# Review of a minibinder against a Rhodobacterales phasin domain-containing protein

The starting design was a 68-residue minibinder whose two helices lay along a helical surface of the target, a phasin domain-containing protein from Rhodobacterales. All structures and binding effects described here were computed, not measured.

Target sequence: MVRSVDSALADVMKQTQAAVMLSPALRPWGKQYWQAQAKMLEEAESFAERWFERRHTATNTALKAVDNITNGASNPSDALKIVSDWQRYSMERIVQDFQEWAELCTRCACHVSAAETETGNEAP

Starting binder sequence: SSSKARELIRLEIESSSIMSGMLDNFAELLEAGKRTDDPEVRELARKHEEKFRKLMASIMERFERLLE

Predicted structure:
């Protein structure tokens, strides 16, 4: 069995996703858990909005890059530079995707943890 | 043509697996929460389900527009 370097990243992402999914079978969901889930859904909406903003930037700049190659660059060296520059900005956007996902998972875990603390502090 | 631009952004769109996993996790959490018999909690769950379904539909629609 051969595992690449990126299997550690996949494990981290899977582990973080499991934290969001908390073992709901441990006890019945109460009001505090649903209120936390509503906050997490608001966080997810913000994450999605920023993800789509980056994808629109990627689409618009990719169209401009192709146009510049087709209409402006007449030799292979110029075309390669246009693509390389675009790919560098693309990688920066992808890094930001993962950074914002990690922040989302952290904030969601905090909301669940706060709900658990409130539930555990209620009278026996 | 725009097909060359779509090829350039193909790897960027792979990060959409983050969105898909996020939606799956919320769907699992929603279904688990429906197992309560408390009427107040069930009403909160119903309101949340409606909000989740609207978000999911919005994401799917925007994703389709992005691809075409």
């Amino acid at each position: 069995m051969v595992r690449s370097v990126d299997s550690a990243l996949a494990d981290v992402m899977k582990q973080t996703q499991a934290a969001v999914m908390l073992s709901p079978a441990l006890r019945p969901w109460g009001k505090q858990y649903w209120q936390a889930q509503a906050k997490m859904l608001e966080e997810a909406e913000s994450f999605a909005e920023r993800w789509f903003e980056r994808r629109h930037t990627a689409t618009n700049t990719a169209l401009k890059a192709v146009d510049n190659i087709t209409n402006g660059a007449s030799n292979p060296s110029d075309a390669l530079k246009i693509v390389s520059d675009w790919q560098r900005y693309s990688m920066e956007r992808i890094v930001q995707d993962f950074q914002e996902w990690a922040e989302l998972c952290t904030r969601c875990a905090c909301h669940v943890s706060a709900a658990e603390t409130e539930t555990g502090n209620e009278a026996p | 043509s725009s097909s060359k631009a779509r090829e350039l952004i193909r790897l960027e769109i792979e990060s959409s697996s983050i969105m898909s996993g996020m939606l799956d996790n919320f769907a699992e959490l929603l279904e688990a929460g429906k197992r309560t018999d408390d009427p107040e909690v069930r009403e909160l769950a119903r309101k949340h389900e409606e909000k989740f379904r609207k978000l999911m539909a919005s994401i799917m629609e925007r994703f389709e527009r992005l691809l075409e």

At one end of the interface, binder Leu8 and Ile9 rested on target Trp86, beside salt bridges from binder Glu12 to target Arg55 and Arg93. In the middle, binder Ile18, Met19, Ile59 and Phe63 covered an aromatic patch that included target Phe47, Trp51, Phe52, Phe98 and Trp101. At the other end, both binder helices gathered around target Trp34 and Leu41.

A script chose the substitutions, all in the binder. Each mutant was built on and compared with the current lead, initially the starting design.

1. L8R, F26L and L30W changed nonpolar contacts: Leu8 had touched target Ala62 and Trp86, Phe26 target Met40, Leu41 and Ala44, and Leu30 target Trp34. Predicted binding was greatly reduced, and no reliable pose emerged. A charge on a nonpolar surface, a smaller side chain at 26 or crowding at 30 could each have contributed.

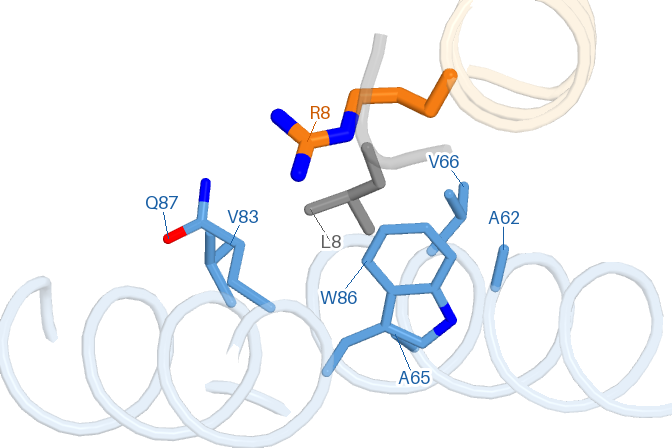
L8R near target Ala62, Val66 and Trp86, with the old side chain gray, the new one orange and target residues blue. Dashes in these pictures mark polar contacts in a single prediction; the text follows the consensus of the predictions, so the two can differ.

2. A5K, F26Y and R62E replaced Ala5, which sat against target Ala62 and Leu63, Phe26, on the target's Met40 and Leu41 patch, and Arg62, which paired with target Glu49. The mutant was a far poorer predicted binder and could not be placed with confidence. Charge reversal at 62 probably turned attraction into repulsion, while the other substitutions added polarity to nonpolar sites.

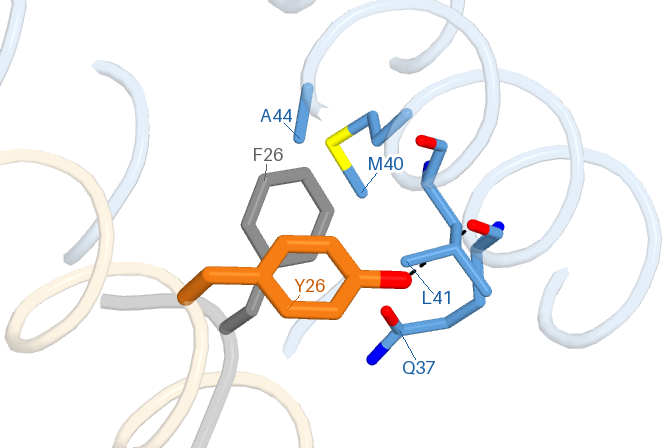
F26Y beside target Gln37, Met40, Leu41 and Ala44.

3. L30Q, L44K and A45V altered residues that all lay against target Trp34, with Leu44 also touching target Lys31. Together they were predicted to diminish binding sharply, leaving the pose uncertain. Trading leucines for polar side chains may have uncovered the tryptophan ring and set like charges side by side.

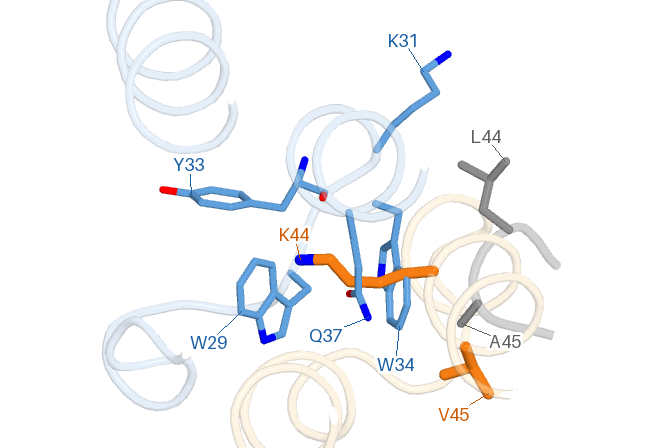
L44K and A45V near target Lys31 and Trp34, overlaid on the lead's pose.

4. L8D, E12I and L44V replaced Leu8, next to target Trp86, Leu44, next to target Trp34, and Glu12, which bridged target Arg55 and Arg93 and hydrogen-bonded to target Ser90. Predicted binding was much reduced, with no dependable pose. Isoleucine cannot make those polar bonds, and aspartate was probably a poor fit for the nonpolar site at 8.

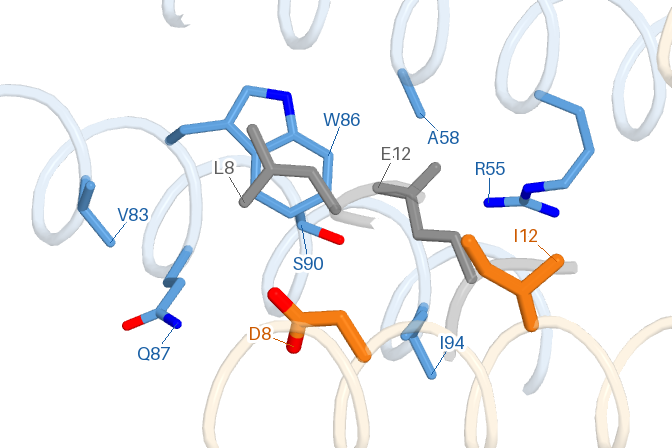
E12I and L8D among target Arg55, Trp86, Ser90 and Ile94.

5. E12R, L29F and I59L involved Glu12, partner of target Arg55 and Arg93, Leu29, against target Met21, Trp29 and Gln37, and Ile59, against target Ala48 and Phe52. This was a much poorer predicted binder, lacking a settled pose. A positive charge among the target's arginines was the most obvious suspect, though it was not tested alone.

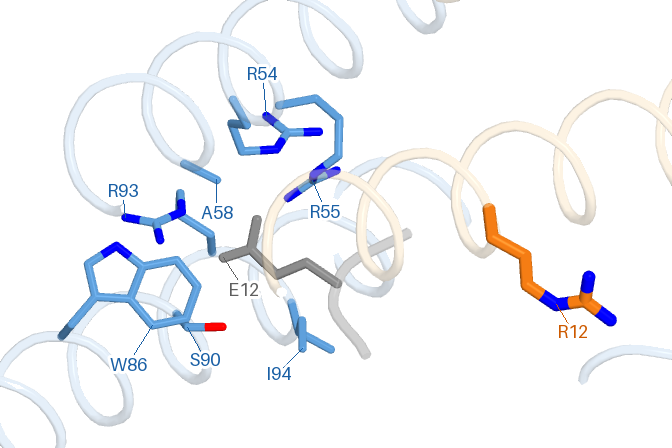
E12R near target Arg55, Ser90 and Arg93, overlaid on the lead's pose.

6. E12D, S15E and G21H changed the salt-bridging Glu12, Ser15, which hydrogen-bonded to target Trp51 and Asp97, and Gly21, which grazed target Gln17. The combination was predicted to diminish binding severely, and its placement was unresolved. Aspartate may have been too short for the target's arginines, and glutamate at 15 may have repelled target Asp97.

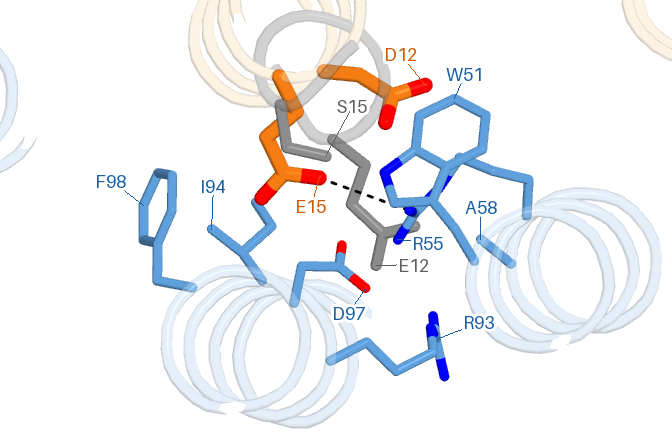
E12D and S15E with target Trp51, Arg55, Arg93 and Asp97.

7. S15F, L44W and L66T replaced Ser15, bonded to target Trp51 and Asp97, Leu44, on target Lys31 and Trp34, and Leu66, on target Trp51 and Arg55. Predicted binding was heavily reduced and no trustworthy pose was found. Phenylalanine lacks serine's hydroxyl, and either new ring may have been too bulky for its site.

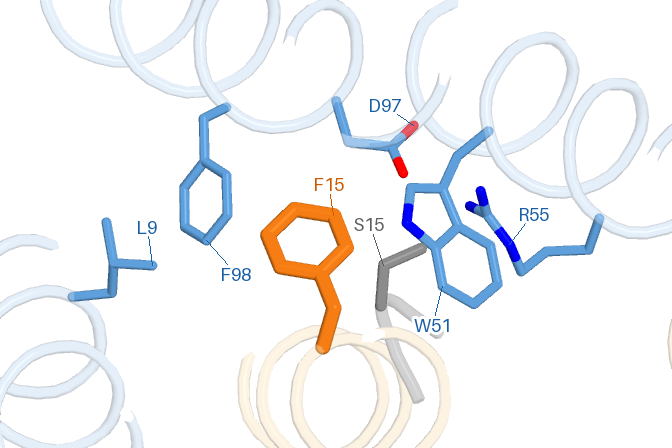
S15F next to target Trp51, Arg55 and Asp97.

8. L8Y, I9Y and T36Y put tyrosines in place of Leu8 and Ile9, both against target Trp86, and Thr36, a loop residue with no steady target contact. The result was a far poorer predicted binder with an indeterminate pose. Adjacent rings at 8 and 9 plausibly overfilled the space between target Trp86 and the helix bearing Ala58 and Ala62.

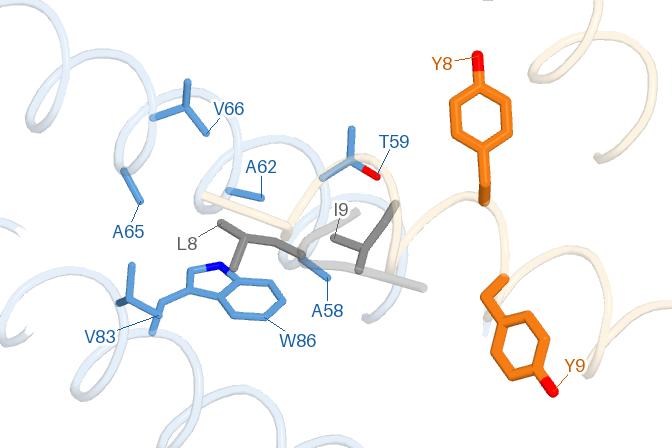
L8Y and I9Y near target Ala58, Ala62 and Trp86, overlaid on the lead's pose.

9. S15T, L29G and H48S changed Ser15, bonded to target Trp51 and Asp97, Leu29, on target Met21, Trp29 and Gln37, and His48, on target Trp34, Gln37 and Leu41. Predicted binding was reduced. Thr15 kept only the bond to target Trp51, Gly29 just brushed target Trp29 and Trp34, and Ser48 retained only target Trp34. The smaller residues at 29 and 48 probably left this end underpacked.

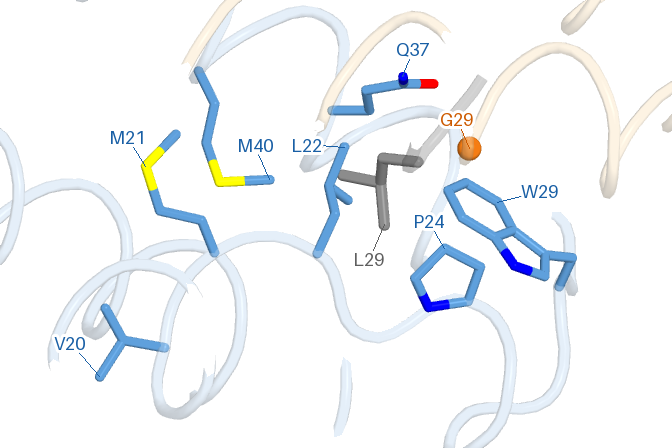
L29G near target Met21, Trp29 and Gln37.

10. E12D, L30I and H48S altered Glu12, paired with target Arg55 and Arg93, and Leu30 and His48, both touching target Trp34. They were predicted to diminish binding greatly, and no convincing pose remained. Preserving the charge at 12 may not have been enough without glutamate's reach, although changes around the tryptophan could also have been responsible.

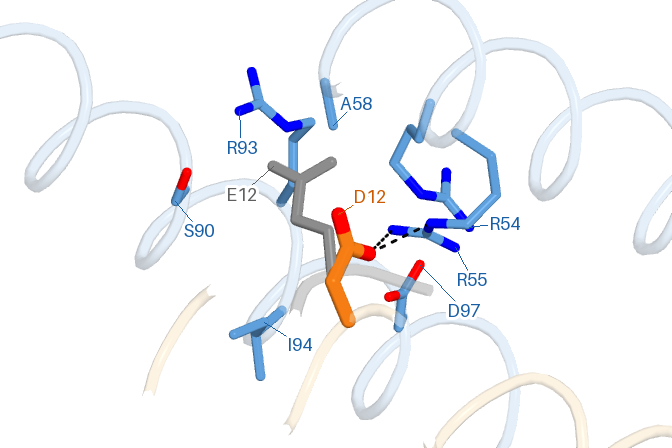
E12D among target Arg55, Ser90 and Arg93.

11. S15T, E28Q and R62A replaced Ser15, bonded to target Trp51 and Asp97, Glu28, which had no steady target partner, and Arg62, which bridged to target Glu49 and lay on target Phe52. Predicted binding was strongly reduced, with the pose in doubt. Alanine could supply neither arginine's charge nor its long packing surface, a likely part of the loss.

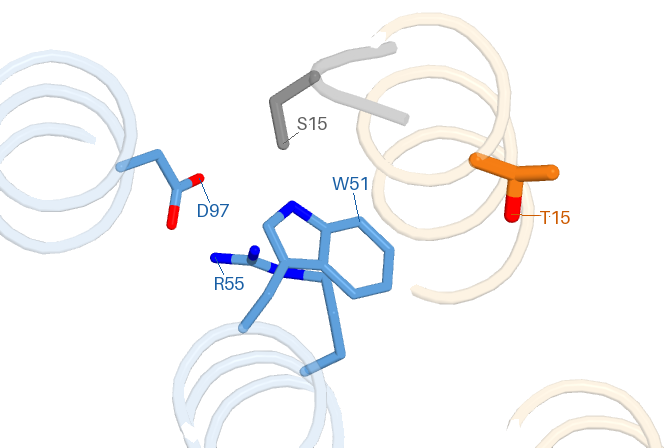
S15T beside target Trp51, Arg55 and Asp97, overlaid on the lead's pose.

12. N25R, F26Y and L29V changed Asn25 and Leu29, both touching target Met21, and Phe26, against target Met40, Leu41 and Ala44. This mutant was a much poorer predicted binder and had no reliable placement. As in mutant 2, the tyrosine hydroxyl may have been unwelcome on a nonpolar patch, but its effect was not isolated.

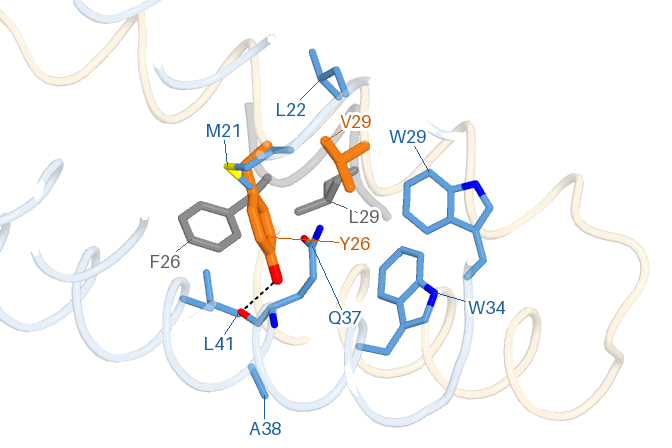
L29V and F26Y near target Met21, Trp29, Gln37 and Leu41.

13. S1D, L29I and K51R replaced Ser1, which skimmed target Val66, Leu29, on target Met21, Trp29 and Gln37, and Lys51, paired with target Glu42. Predicted binding was greatly reduced, and the pose could not be established. The contacts did not explain so large a loss from such mild changes.

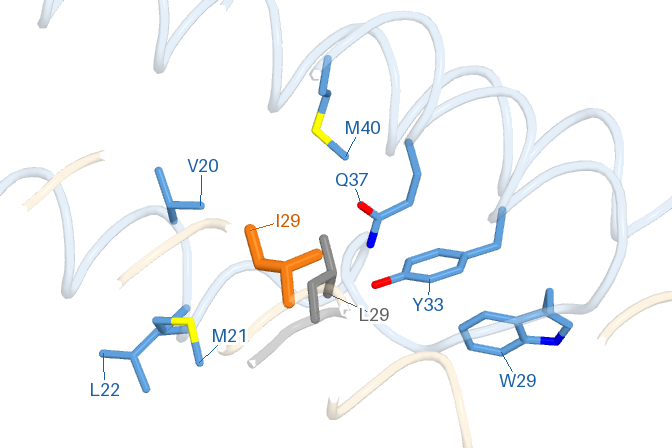
L29I with target Met21, Trp29, Tyr33 and Gln37.

14. S15T, I18F and G21I altered Ser15, bonded to target Trp51 and Asp97, Ile18, against target Met13, Phe47, Phe98 and Trp101, and Gly21, which grazed target Gln17. The set was predicted to boost binding greatly, and this mutant became the current lead. Thr15 kept both hydrogen bonds. Phe18 stayed on the aromatic residues and added target Val5, Asp6 and Asp97, while Ile21 reached target Asp6, Ala10 and Trp101. Fuller packing around target Trp101 was the likely reason, since S15T had also appeared in poorer mutants, but individual contributions could not be separated.

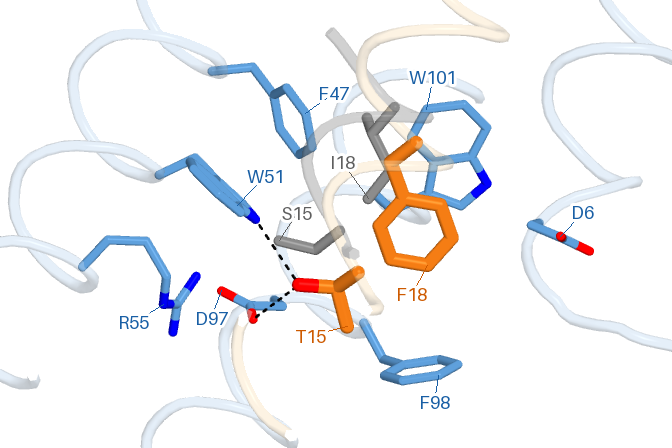
I18F and S15T with target Phe47, Trp51, Asp97, Phe98 and Trp101.

15. A5V, N25A and L44F changed Ala5, on target Ala62 and Leu63, Asn25, now touching target Met13, and Leu44, on target Lys31. The mutant was a poorer predicted binder than the current lead. Val5 kept the same partners, Ala25 only brushed target Met13, and Phe44 moved onto target Trp34. Binder Lys4 lost target Val66, Leu8 lost target Ala62, and Thr15 lost its bond to target Trp51, suggesting that added bulk had shifted the first helix.

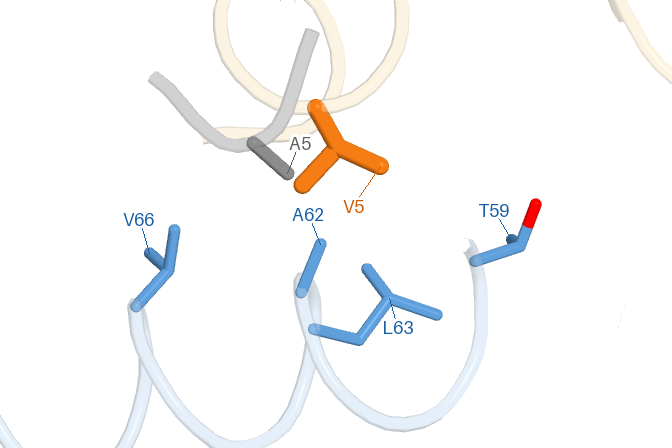
A5V against target Thr59, Ala62, Leu63 and Val66.

16. I9M, V41D and K51R replaced Ile9, on target Ala58 and Trp86, Val41, on target Gly30, and Lys51, which in this lead only grazed target Leu41. Predicted binding was improved, making this mutant the current lead. Met9 extended to target Thr59, and Asp41 hydrogen-bonded to target Trp34. Arg51 lay against target Leu41 and formed salt bridges with target Glu42 and Glu45. Flexible packing and added polar bonds probably both helped, although K51R had not been enough to carry mutant 13.

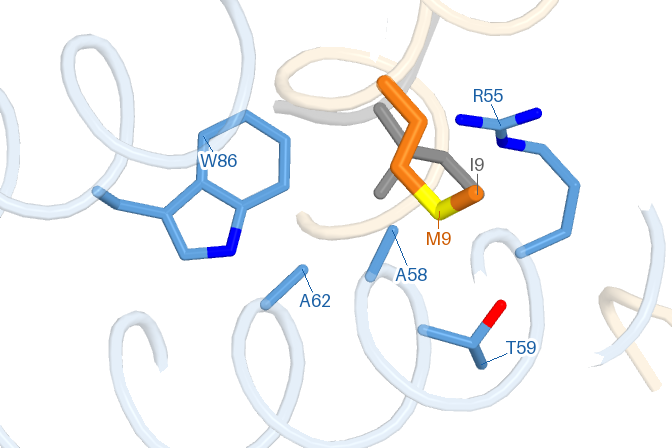
I9M among target Ala58, Thr59, Ala62 and Trp86.

17. S16L, N25E and D41Y changed Ser16, against target Trp51, Asn25, now without a steady partner, and Asp41, bonded to target Trp34. They were predicted to diminish binding severely, and no credible pose was obtained. Leucine may have crowded target Trp51, while tyrosine may have been unable to reproduce the aspartate's hydrogen bond.

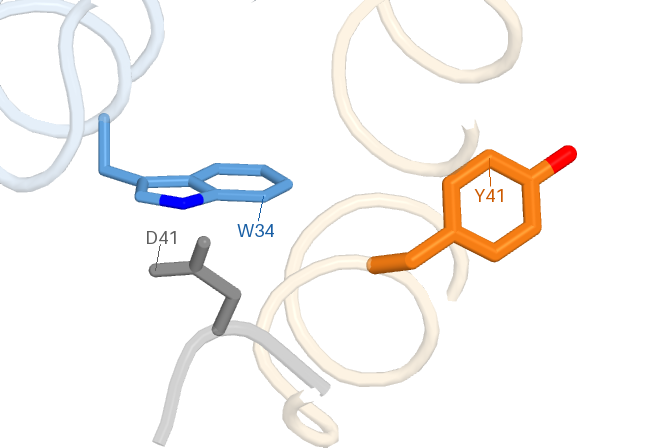
D41Y beside target Trp34, overlaid on the lead's pose.

18. M19F, N25A and L55F replaced Met19, among target Phe47, Ala48, Trp51 and Phe52, the unengaged Asn25, and Leu55, on target Ala44 and Glu45. Predicted binding was essentially unchanged, so the current lead stayed. Phe19 kept the same partners, Ala25 touched target Val20, and Phe55 added target Leu41 and Ala48. Losses elsewhere, including binder Ile13 on target Trp51 and Met22 on target Leu104, may have offset the extra packing.

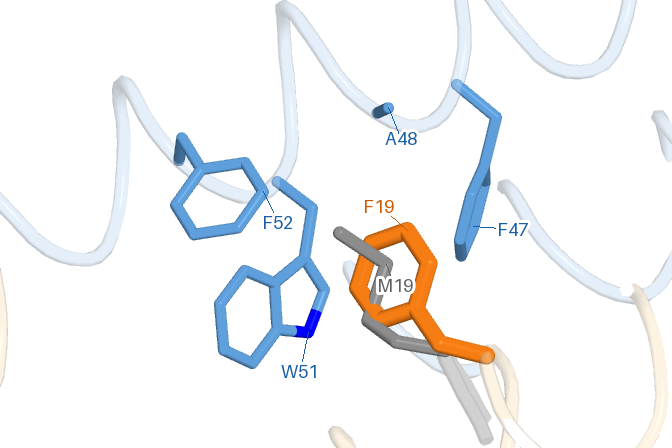
M19F among target Phe47, Ala48, Trp51 and Phe52.

The best design was mutant 16, which carried I9M, S15T, I18F, G21I, V41D and K51R. It was a far better predicted binder than the starting design, and its interface was modelled with confidence.

Final binder sequence: SSSKARELMRLEIETSSFMSIMLDNFAELLEAGKRTDDPEDRELARKHEERFRKLMASIMERFERLLE

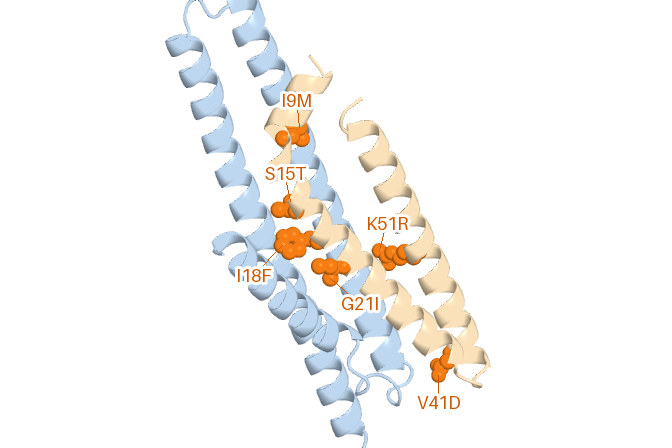
The final complex, with the target pale blue, the binder pale orange and side chains that differ from the start as orange spheres.

Because substitutions always came in groups, the preferences at single positions remained inferences. The predictions favored thorough nonpolar coverage of the target's aromatic center, with binder Phe18, Ile21 and Met22 around target Trp101, and Met19, Ile59 and Phe63 around target Phe52. Phenylalanine appeared tolerated at binder positions 19 and 55, without a net gain. Near target Ala62 and Trp86, the favored arrangement was a small Ala5 with aliphatic Leu8 and Met9. At the other end it kept binder Phe26 on target Met40 and Leu41, Leu29 on target Gln37, and Leu44 and His48 on target Trp34.

The favored polar residues matched their partners in charge and reach: binder Glu12 for target Arg55 and Arg93, a small hydroxyl side chain at 15 for target Trp51 and Asp97, Asp41 for target Trp34, Arg51 for target Glu42 and Glu45, and Arg62 for target Glu49. The predictions argued against replacing binder Glu12, Phe26, Leu29 or Arg62, adding bulk at 5 or 16, placing charges or rings at 8, and putting anything large or acidic at 15.